The target was a beta-galactosidase C-terminal domain-containing protein from Streptomyces poonensis, and the sequence used may represent just one domain. The binding site lay across its beta strands and neighbouring loops, where a hydrophobic patch was bordered by polar and charged residues.

Target sequence: MHEVPRGVEVTESHTESDSFLFFLNHLDEPVTLELRRAGTDALSGRTLAGGDMVRLDAAGVLMLRSRPTTERH

Starting design, a 90-residue minibinder: MSLKFLKRMEKEVKKVKKNYETGKKSPKELRKELRKIFKELLKEVKKMPPEYKEEAEVVEQALEEFERKGLIRAGIILLTILISRLISMN

Here is the predicted structure of the unmutated complex.
């Protein structure tokens, strides 16, 4: 589960090996959110970690590409 | 995939952006144009060698999100960035 600020929409999709989270800022102002999952920003190639703060510009988009998390036990 | 093709795609996205900003075209027309650009881009990226598989997956997932949400401004932003990255890789 991913908690996001008001005005930010998150959706998830999967390929066979990766998951993609789309963060869309519907506001006309910047918003900052905390990532709950590590991954790569698919649009820039930048590595991001869980706990990182990410700024979305007005109407901005982030595509976070990550390996599926598996809980053992 | 040629630089000429990518430059044409870039020009088409800029036209959609201008028409969106000026209100000269309806949302339905703008979505149709964006979908066409996404599909043309995906078709050509899928023809690229296997080392570009990750880029093809990014384009495909962006198109699928656009089909689900139909968000014009987000679609313009996604295409602008994706095309720019592909140009820089050529």
């Amino acid at each position: 589960m991913h908690e996001v600020p008001r005005g930010v929409e998150v959706t998830e999709s999967h390929t066979e090996s990766d998951s993609f989270l789309f963060f869309l800022n519907h506001l006309d102002e910047p918003v900052t959110l905390e990532l709950r999952r590590a991954g790569t920003d698919a649009l820039s190639g930048r590595t991001l970690a869980g706990g990182d703060m990410v700024r979305l510009d007005a109407a901005g988009v982030l595509m976070l590409r990550s390996r599926p998390t598996t809980e053992r036990h | 995939m040629s630089l000429k093709f990518l430059k044409r795609m870039e020009k088409e996205v800029k036209k959609v952006k201008k028409n969106y900003e000026t209100g000269k075209k309806s949302p339905k027309e703008l979505r149709k144009e964006l979908r066409k650009i996404f599909k043309e881009l995906l078709k050509e990226v899928k023809k690229m060698p296997p080392e570009y598989k990750e880029e093809a997956e990014v384009v495909e997932q962006a198109l699928e999100e656009f089909e689900r949400k139909g968000l014009i401004r987000a679609g313009i932003i996604l295409l602008t960035i994706l095309i720019s990255r592909l140009i820089s890789m050529n």

All structures and binding outcomes here were computed predictions, and none was measured in an experiment.

The binder met the target with its third and fourth helices and the loop between them. They covered the target's Phe20, Phe22, Leu24, Leu43, Val61 and Met63 and reached its charged Glu9 and Arg65. Each trial made one or more swaps in the template, meaning the best binder so far, and swaps were carried forward only when they improved on it.

## Trial 1: E54Q and R85H

The binder's Glu54 had a backbone hydrogen bond with target Arg65, and its Arg85 bonded to the backbone of target Ser44. With E54Q and R85H, the design was predicted to bind more weakly. Gln54 only grazed the target, His85 rested on target Leu43, and the binder shifted, losing its salt bridge to target Glu9. The loss of these polar anchors probably contributed.

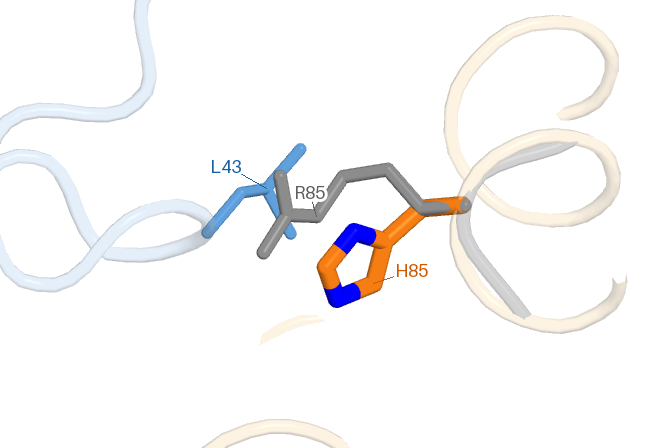
R85H beside target Leu43, with the old binder laid onto the new pose, the old side chain gray, the new one orange and the target blue. Dashes in these pictures mark polar contacts in a single prediction; only those that persist from model to model count as bonds in the text.

## Trial 2: E54Q and R85W

E54Q was next paired with R85W, replacing the same partners of target Arg65 and Ser44. Predicted binding was again weaker. Gln54 kept the backbone bond, but Trp85 lay against target Leu43 without bonding to Ser44, and the binder moved. A rigid ring may have been a poor substitute for flexible, charged arginine.

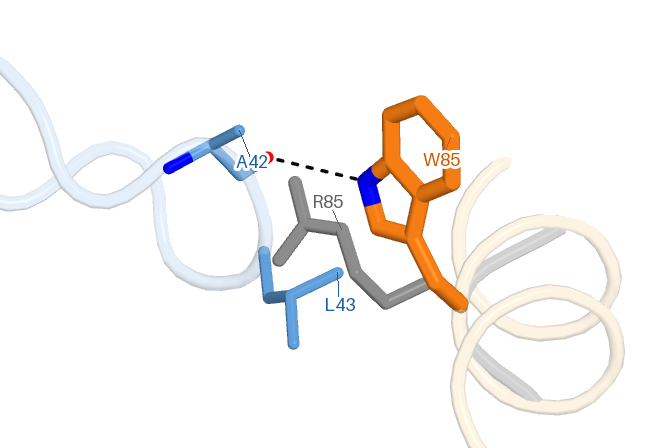
R85W near target Ala42 and Leu43, with the old binder laid onto the new pose.

## Trial 3: V58N and E65F

In helix 3, V58N replaced a valine touching target Ala42 and Met63, while E65F replaced a glutamate that hydrogen-bonded to target Thr11 and lay against Phe22. The design was predicted to bind more tightly and became the template. Asn58 formed a hydrogen bond to target Arg65, and Phe65 covered target Thr11, Phe22 and Leu24. Both changes made chemical sense, adding a polar partner at the rim and replacing a charge over the hydrophobic patch, but their contributions could not be separated.

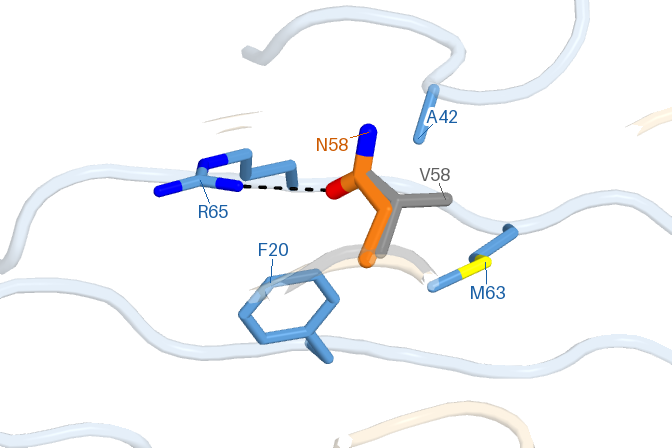
V58N among target Phe20, Ala42, Met63 and Arg65.

## Trial 4: E57P and L82I

E57P removed a glutamate that formed a salt bridge with target Arg65 near Asp18, and L82I altered a leucine touching target Leu43. The pair was predicted to bind more weakly than the template. Ile82 kept its contact, whereas Pro57 scarcely reached the target. Proline lacks a charge and tends to disrupt helices, making it the likelier cause.

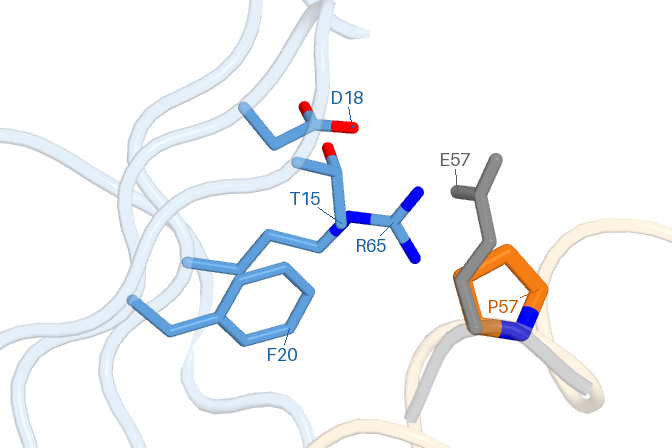
E57P with target Thr15, Asp18, Phe20 and Arg65.

## Trial 5: V45A and N58F

V45A shortened a helix 2 residue with no lasting target contact, and N58F replaced the asparagine bonded to target Arg65. Modelled binding became much weaker. Phe58 touched target Phe20, Ala42, Met63 and Arg65, but that arginine lost its hydrogen bonds to binder positions 54 and 58, and its salt bridge moved from binder Glu57 to Glu54. The ring may have disturbed this network, although V45A could also have loosened the binder's fold.

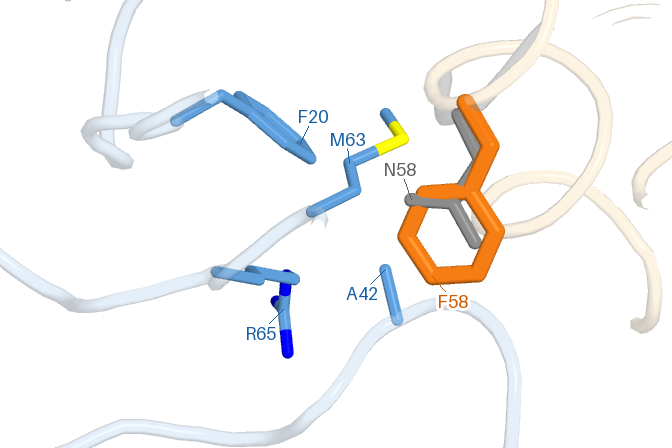
N58F facing target Phe20, Ala42, Met63 and Arg65.

## Trial 6: N58F and R73K

N58F again replaced the partner of target Arg65, now alongside R73K, at an arginine resting on target Ala59. This design too was predicted to bind far more weakly. Phe58 lay against target Phe20, Ala42 and Met63, binder Glu54 again lost its backbone bond, and Lys73 made only glancing contacts. The repeated result pointed toward the shared phenylalanine.

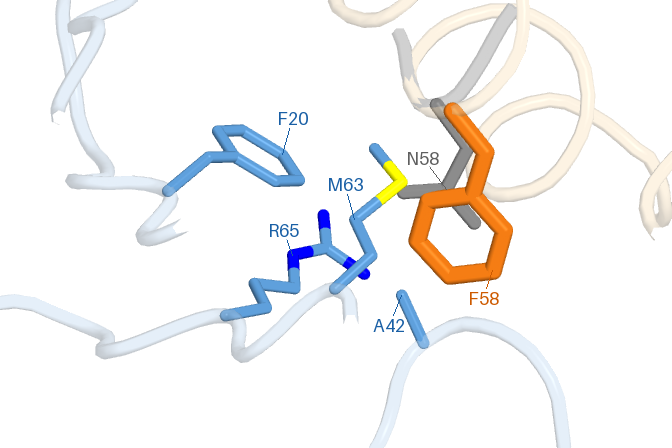
N58F and the surrounding target Phe20, Ala42, Met63 and Arg65.

## Trial 7: A62F and F65L

A62F enlarged an alanine that brushed target Phe22 and Met63, while F65L removed the ring covering target Thr11, Phe22 and Leu24. Together they weakened predicted binding. Phe62 reached target Phe22, Leu43 and Met63, but Leu65 no longer touched target Thr11, and binder Leu71 and Leu82 lost hydrophobic contacts. Crowding at position 62, reduced coverage at 65, or both could have been responsible.

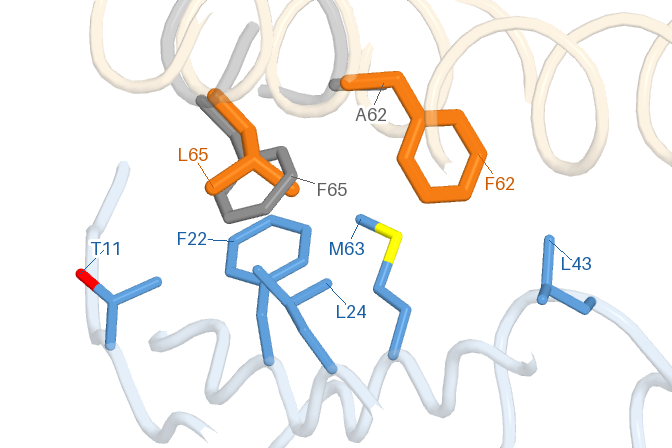
F65L and A62F with target Thr11, Phe22, Leu24, Leu43 and Met63.

## Trial 8: I81G

I81G removed a helix 4 side chain that leaned on target Leu43. The result was predicted to bind more tightly, so Gly81 joined Asn58 and Phe65 in the template. Glycine hardly touched the target, but binder Leu78 gained contact with target Met63, and binder Arg85 settled against target Ser44 and Gly45. Removing bulk may have let the helix sit better, outweighing glycine's usual cost to helix stability.

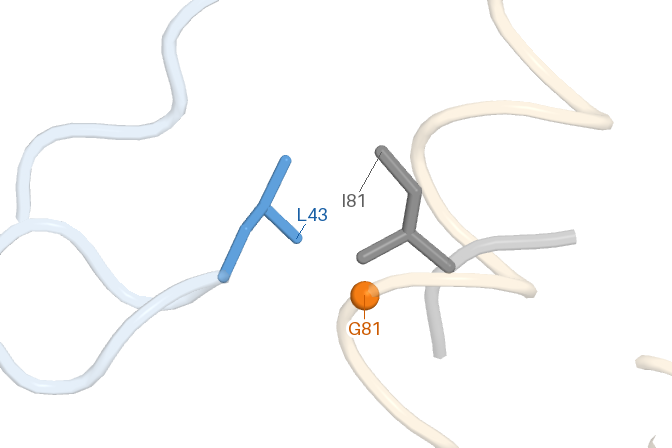
I81G next to target Leu43.

## Trial 9: A62W

A62W replaced an alanine that now rested on target Met63. The swap left the design predicted to bind far more weakly. Trp62 spread across target Phe22, Leu43, Val61 and Met63, while binder Glu57 lost target Thr15 and binder Phe65 lost target Thr11. The large ring probably wedged its neighbours away, so touching more residues did not mean fitting better.

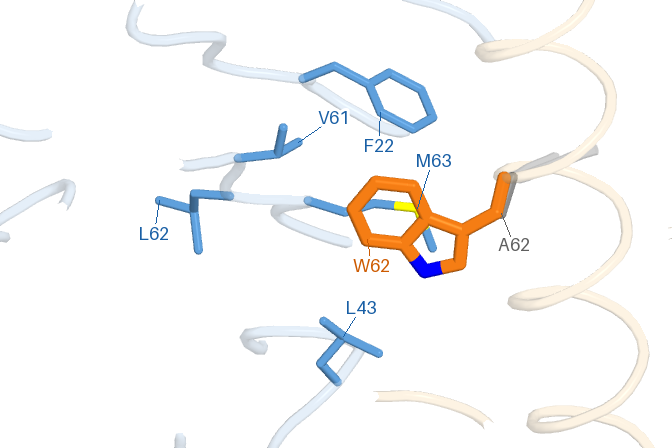
A62W against target Phe22, Leu43, Val61, Leu62 and Met63.

## Trial 10: N58T and L71Q

N58T changed the asparagine bonded to target Arg65, and L71Q changed a loop leucine lying on target Leu24. Weaker binding was predicted. Thr58 preserved the hydrogen bond and touched target Phe20 and Met63, but Gln71 only skimmed the surface. Losing the leucine's hydrophobic contact was a plausible cause, as was threonine's branched shape within a helix.

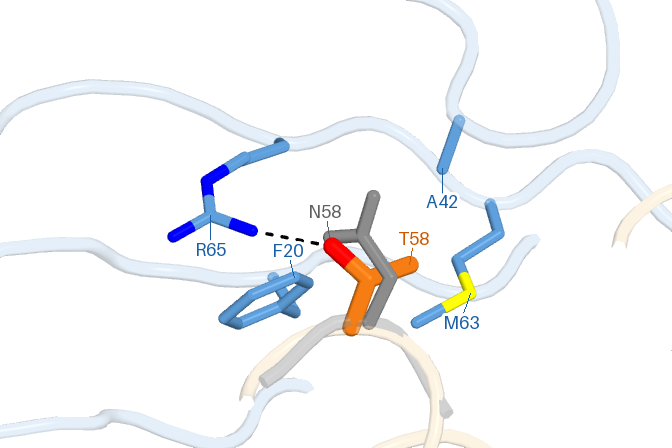
N58T near target Phe20, Ala42, Met63 and Arg65.

## Trial 11: N58I and R73K

N58I and R73K replaced the binder's contacts with target Arg65 and Ala59, respectively. The variant was predicted to bind more weakly. Lys73 still touched target Ala59, and Ile58 met target Phe20, Ala42, Met63 and Arg65. As with phenylalanine, however, the hydrogen bonds from binder positions 54 and 58 disappeared, and extra hydrophobic contact apparently did not compensate.

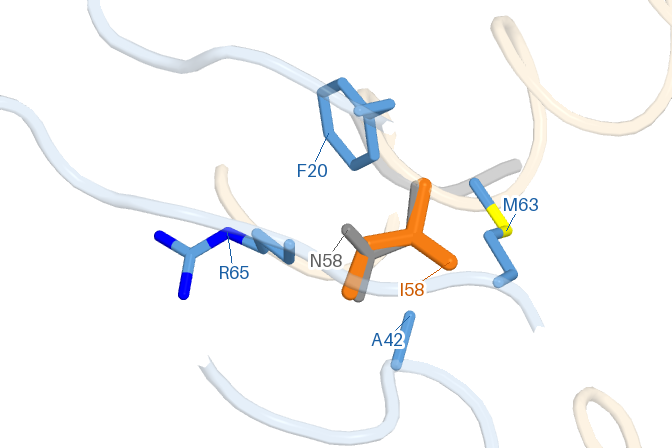
N58I among target Phe20, Ala42, Met63 and Arg65.

## Trial 12: R68Y and R85Y

R68Y replaced an arginine grazing target Thr11 and Glu12, and R85Y replaced one lying along target Leu43, Ser44 and Gly45. Predicted binding weakened sharply. Tyr68 found no steady partner, and Tyr85 retained only target Leu43. This echoed the earlier rings at position 85, though none was tested alone.

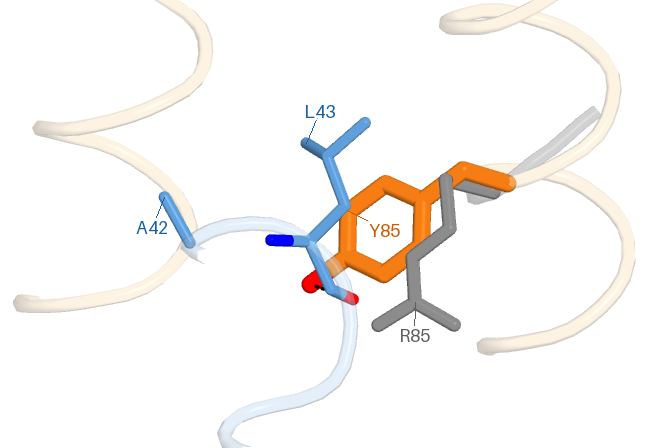
R85Y near target Ala42 and Leu43, with the old binder laid onto the new pose.

## Trial 13: R73K

R73K was now made alone, at the arginine touching target Ala59. Predicted binding was essentially unchanged, and the template stayed. Lys73 kept that contact and added a hydrogen bond to the backbone of target Ala58. This tolerance implicated the position 58 swap in trial 11, and probably in trial 6 as well.

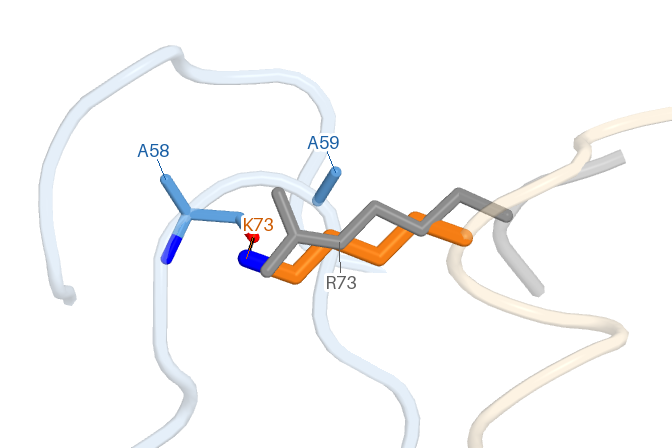
R73K beside target Ala58 and Ala59.

## Trial 14: R68S

R68S shortened the arginine that lightly brushed target Thr11 and Glu12. The design was predicted to bind about as tightly as before, and the swap was not kept. Ser68 made no lasting contact, suggesting that this arginine was dispensable and that R85Y was the likelier problem in trial 12.

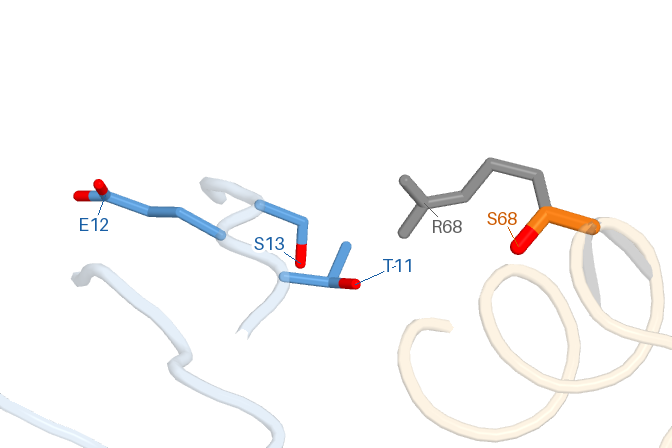
R68S near target Thr11, Glu12 and Ser13.

## Trial 15: Q61M

Q61M replaced a glutamine that hydrogen-bonded to target Ser13 and touched Thr15 and Phe20. It made little difference to predicted binding, so the template kept glutamine. Met61 lay against the same residues, and its similar length perhaps provided enough contact to offset the missing bond.

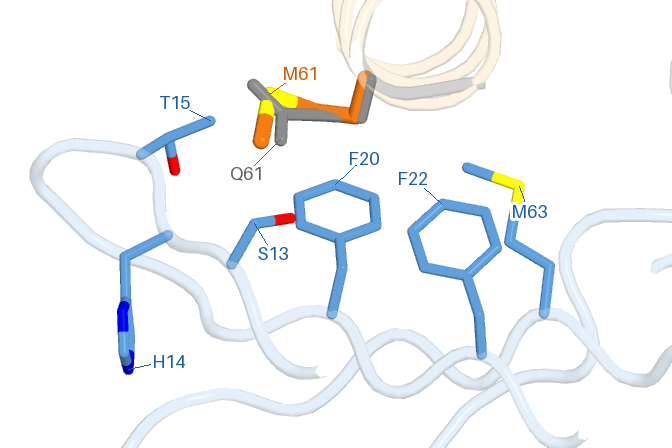
Q61M with target Ser13, Thr15, Phe20 and their neighbours.

## Trial 16: R85K

R85K exchanged the arginine along target Leu43, Ser44 and Gly45 for lysine. Computed binding remained comparable, leaving the template unchanged. Lys85 touched only target Ser44. Because lysine also lost contacts, the rings' likely shortcoming here was their shape or lack of a firm positive charge.

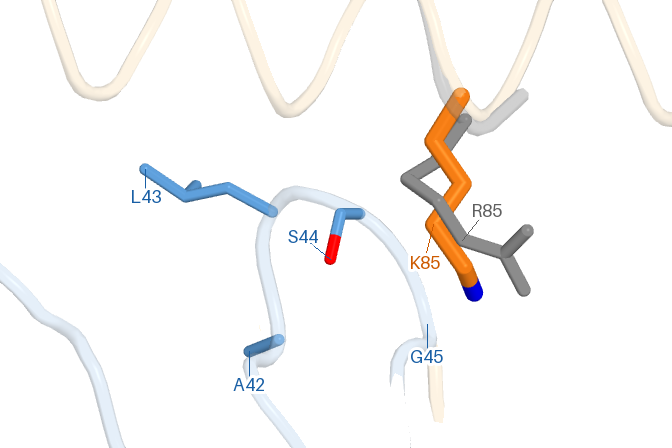
R85K alongside target Ala42, Leu43, Ser44 and Gly45.

## Trial 17: E54I and Q61K

E54I replaced a glutamate that had a backbone bond with target Arg65 but sat near the like-charged Asp18, and Q61K replaced the partner of target Ser13. The pair was predicted to bind about equally well and was not adopted. Ile54 kept the backbone bond, which evidently needed no acidic side chain. Lys61 bonded to the backbone of target His14 and still touched Phe20, possibly trading one polar contact for another.

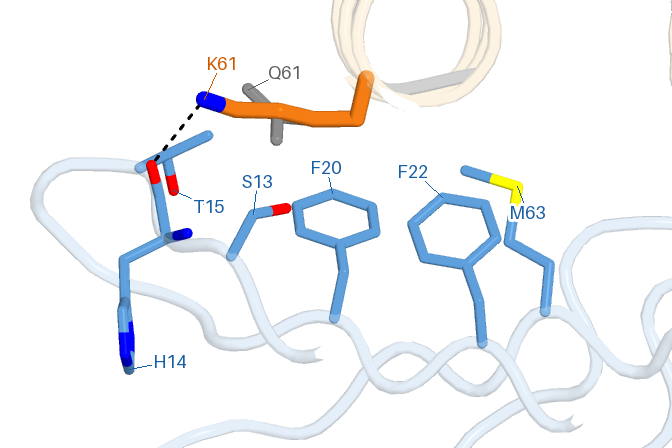
Q61K with target Ser13, His14, Phe20 and their neighbours.

## The resulting design

The best design carried V58N, E65F and I81G, and was predicted to bind far more tightly than the start, with a confidently modelled interface.

Final sequence: MSLKFLKRMEKEVKKVKKNYETGKKSPKELRKELRKIFKELLKEVKKMPPEYKEEAENVEQALEFFERKGLIRAGIILLTGLISRLISMN

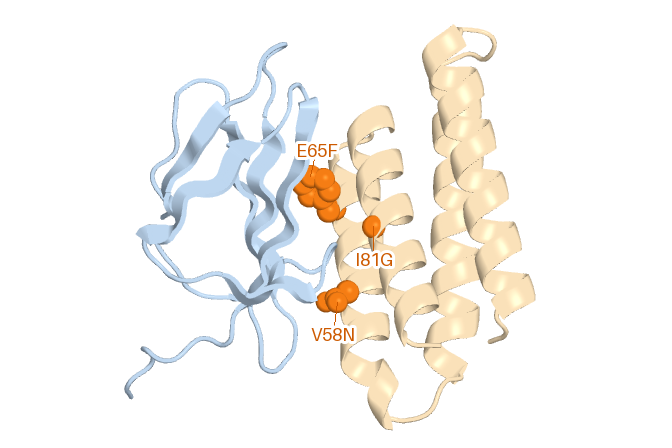
The final complex, with the target pale blue, the binder pale orange and the side chains that differ from the start as orange spheres.

The predictions favored a binder with a hydrophobic centre and a polar rim. In the centre, binder Phe65, Leu71, Ile77, Leu78 and Leu82 covered target Phe22, Leu24, Leu43, Val61 and Met63. At the rim, binder Asn58, Glu57 and the backbone at position 54 engaged target Arg65, while binder Lys69 paired with target Glu9. A flexible, positive side chain suited binder position 85, and small residues suited 62 and 81. Positions 61, 68 and 73 tolerated the single swaps tried.

The predictions argued against bulk at binder position 62 and large hydrophobic residues at 58. Less certainly, since they appeared only in paired swaps, rings at 85, proline at 57 and glutamine at 71 were also disfavored.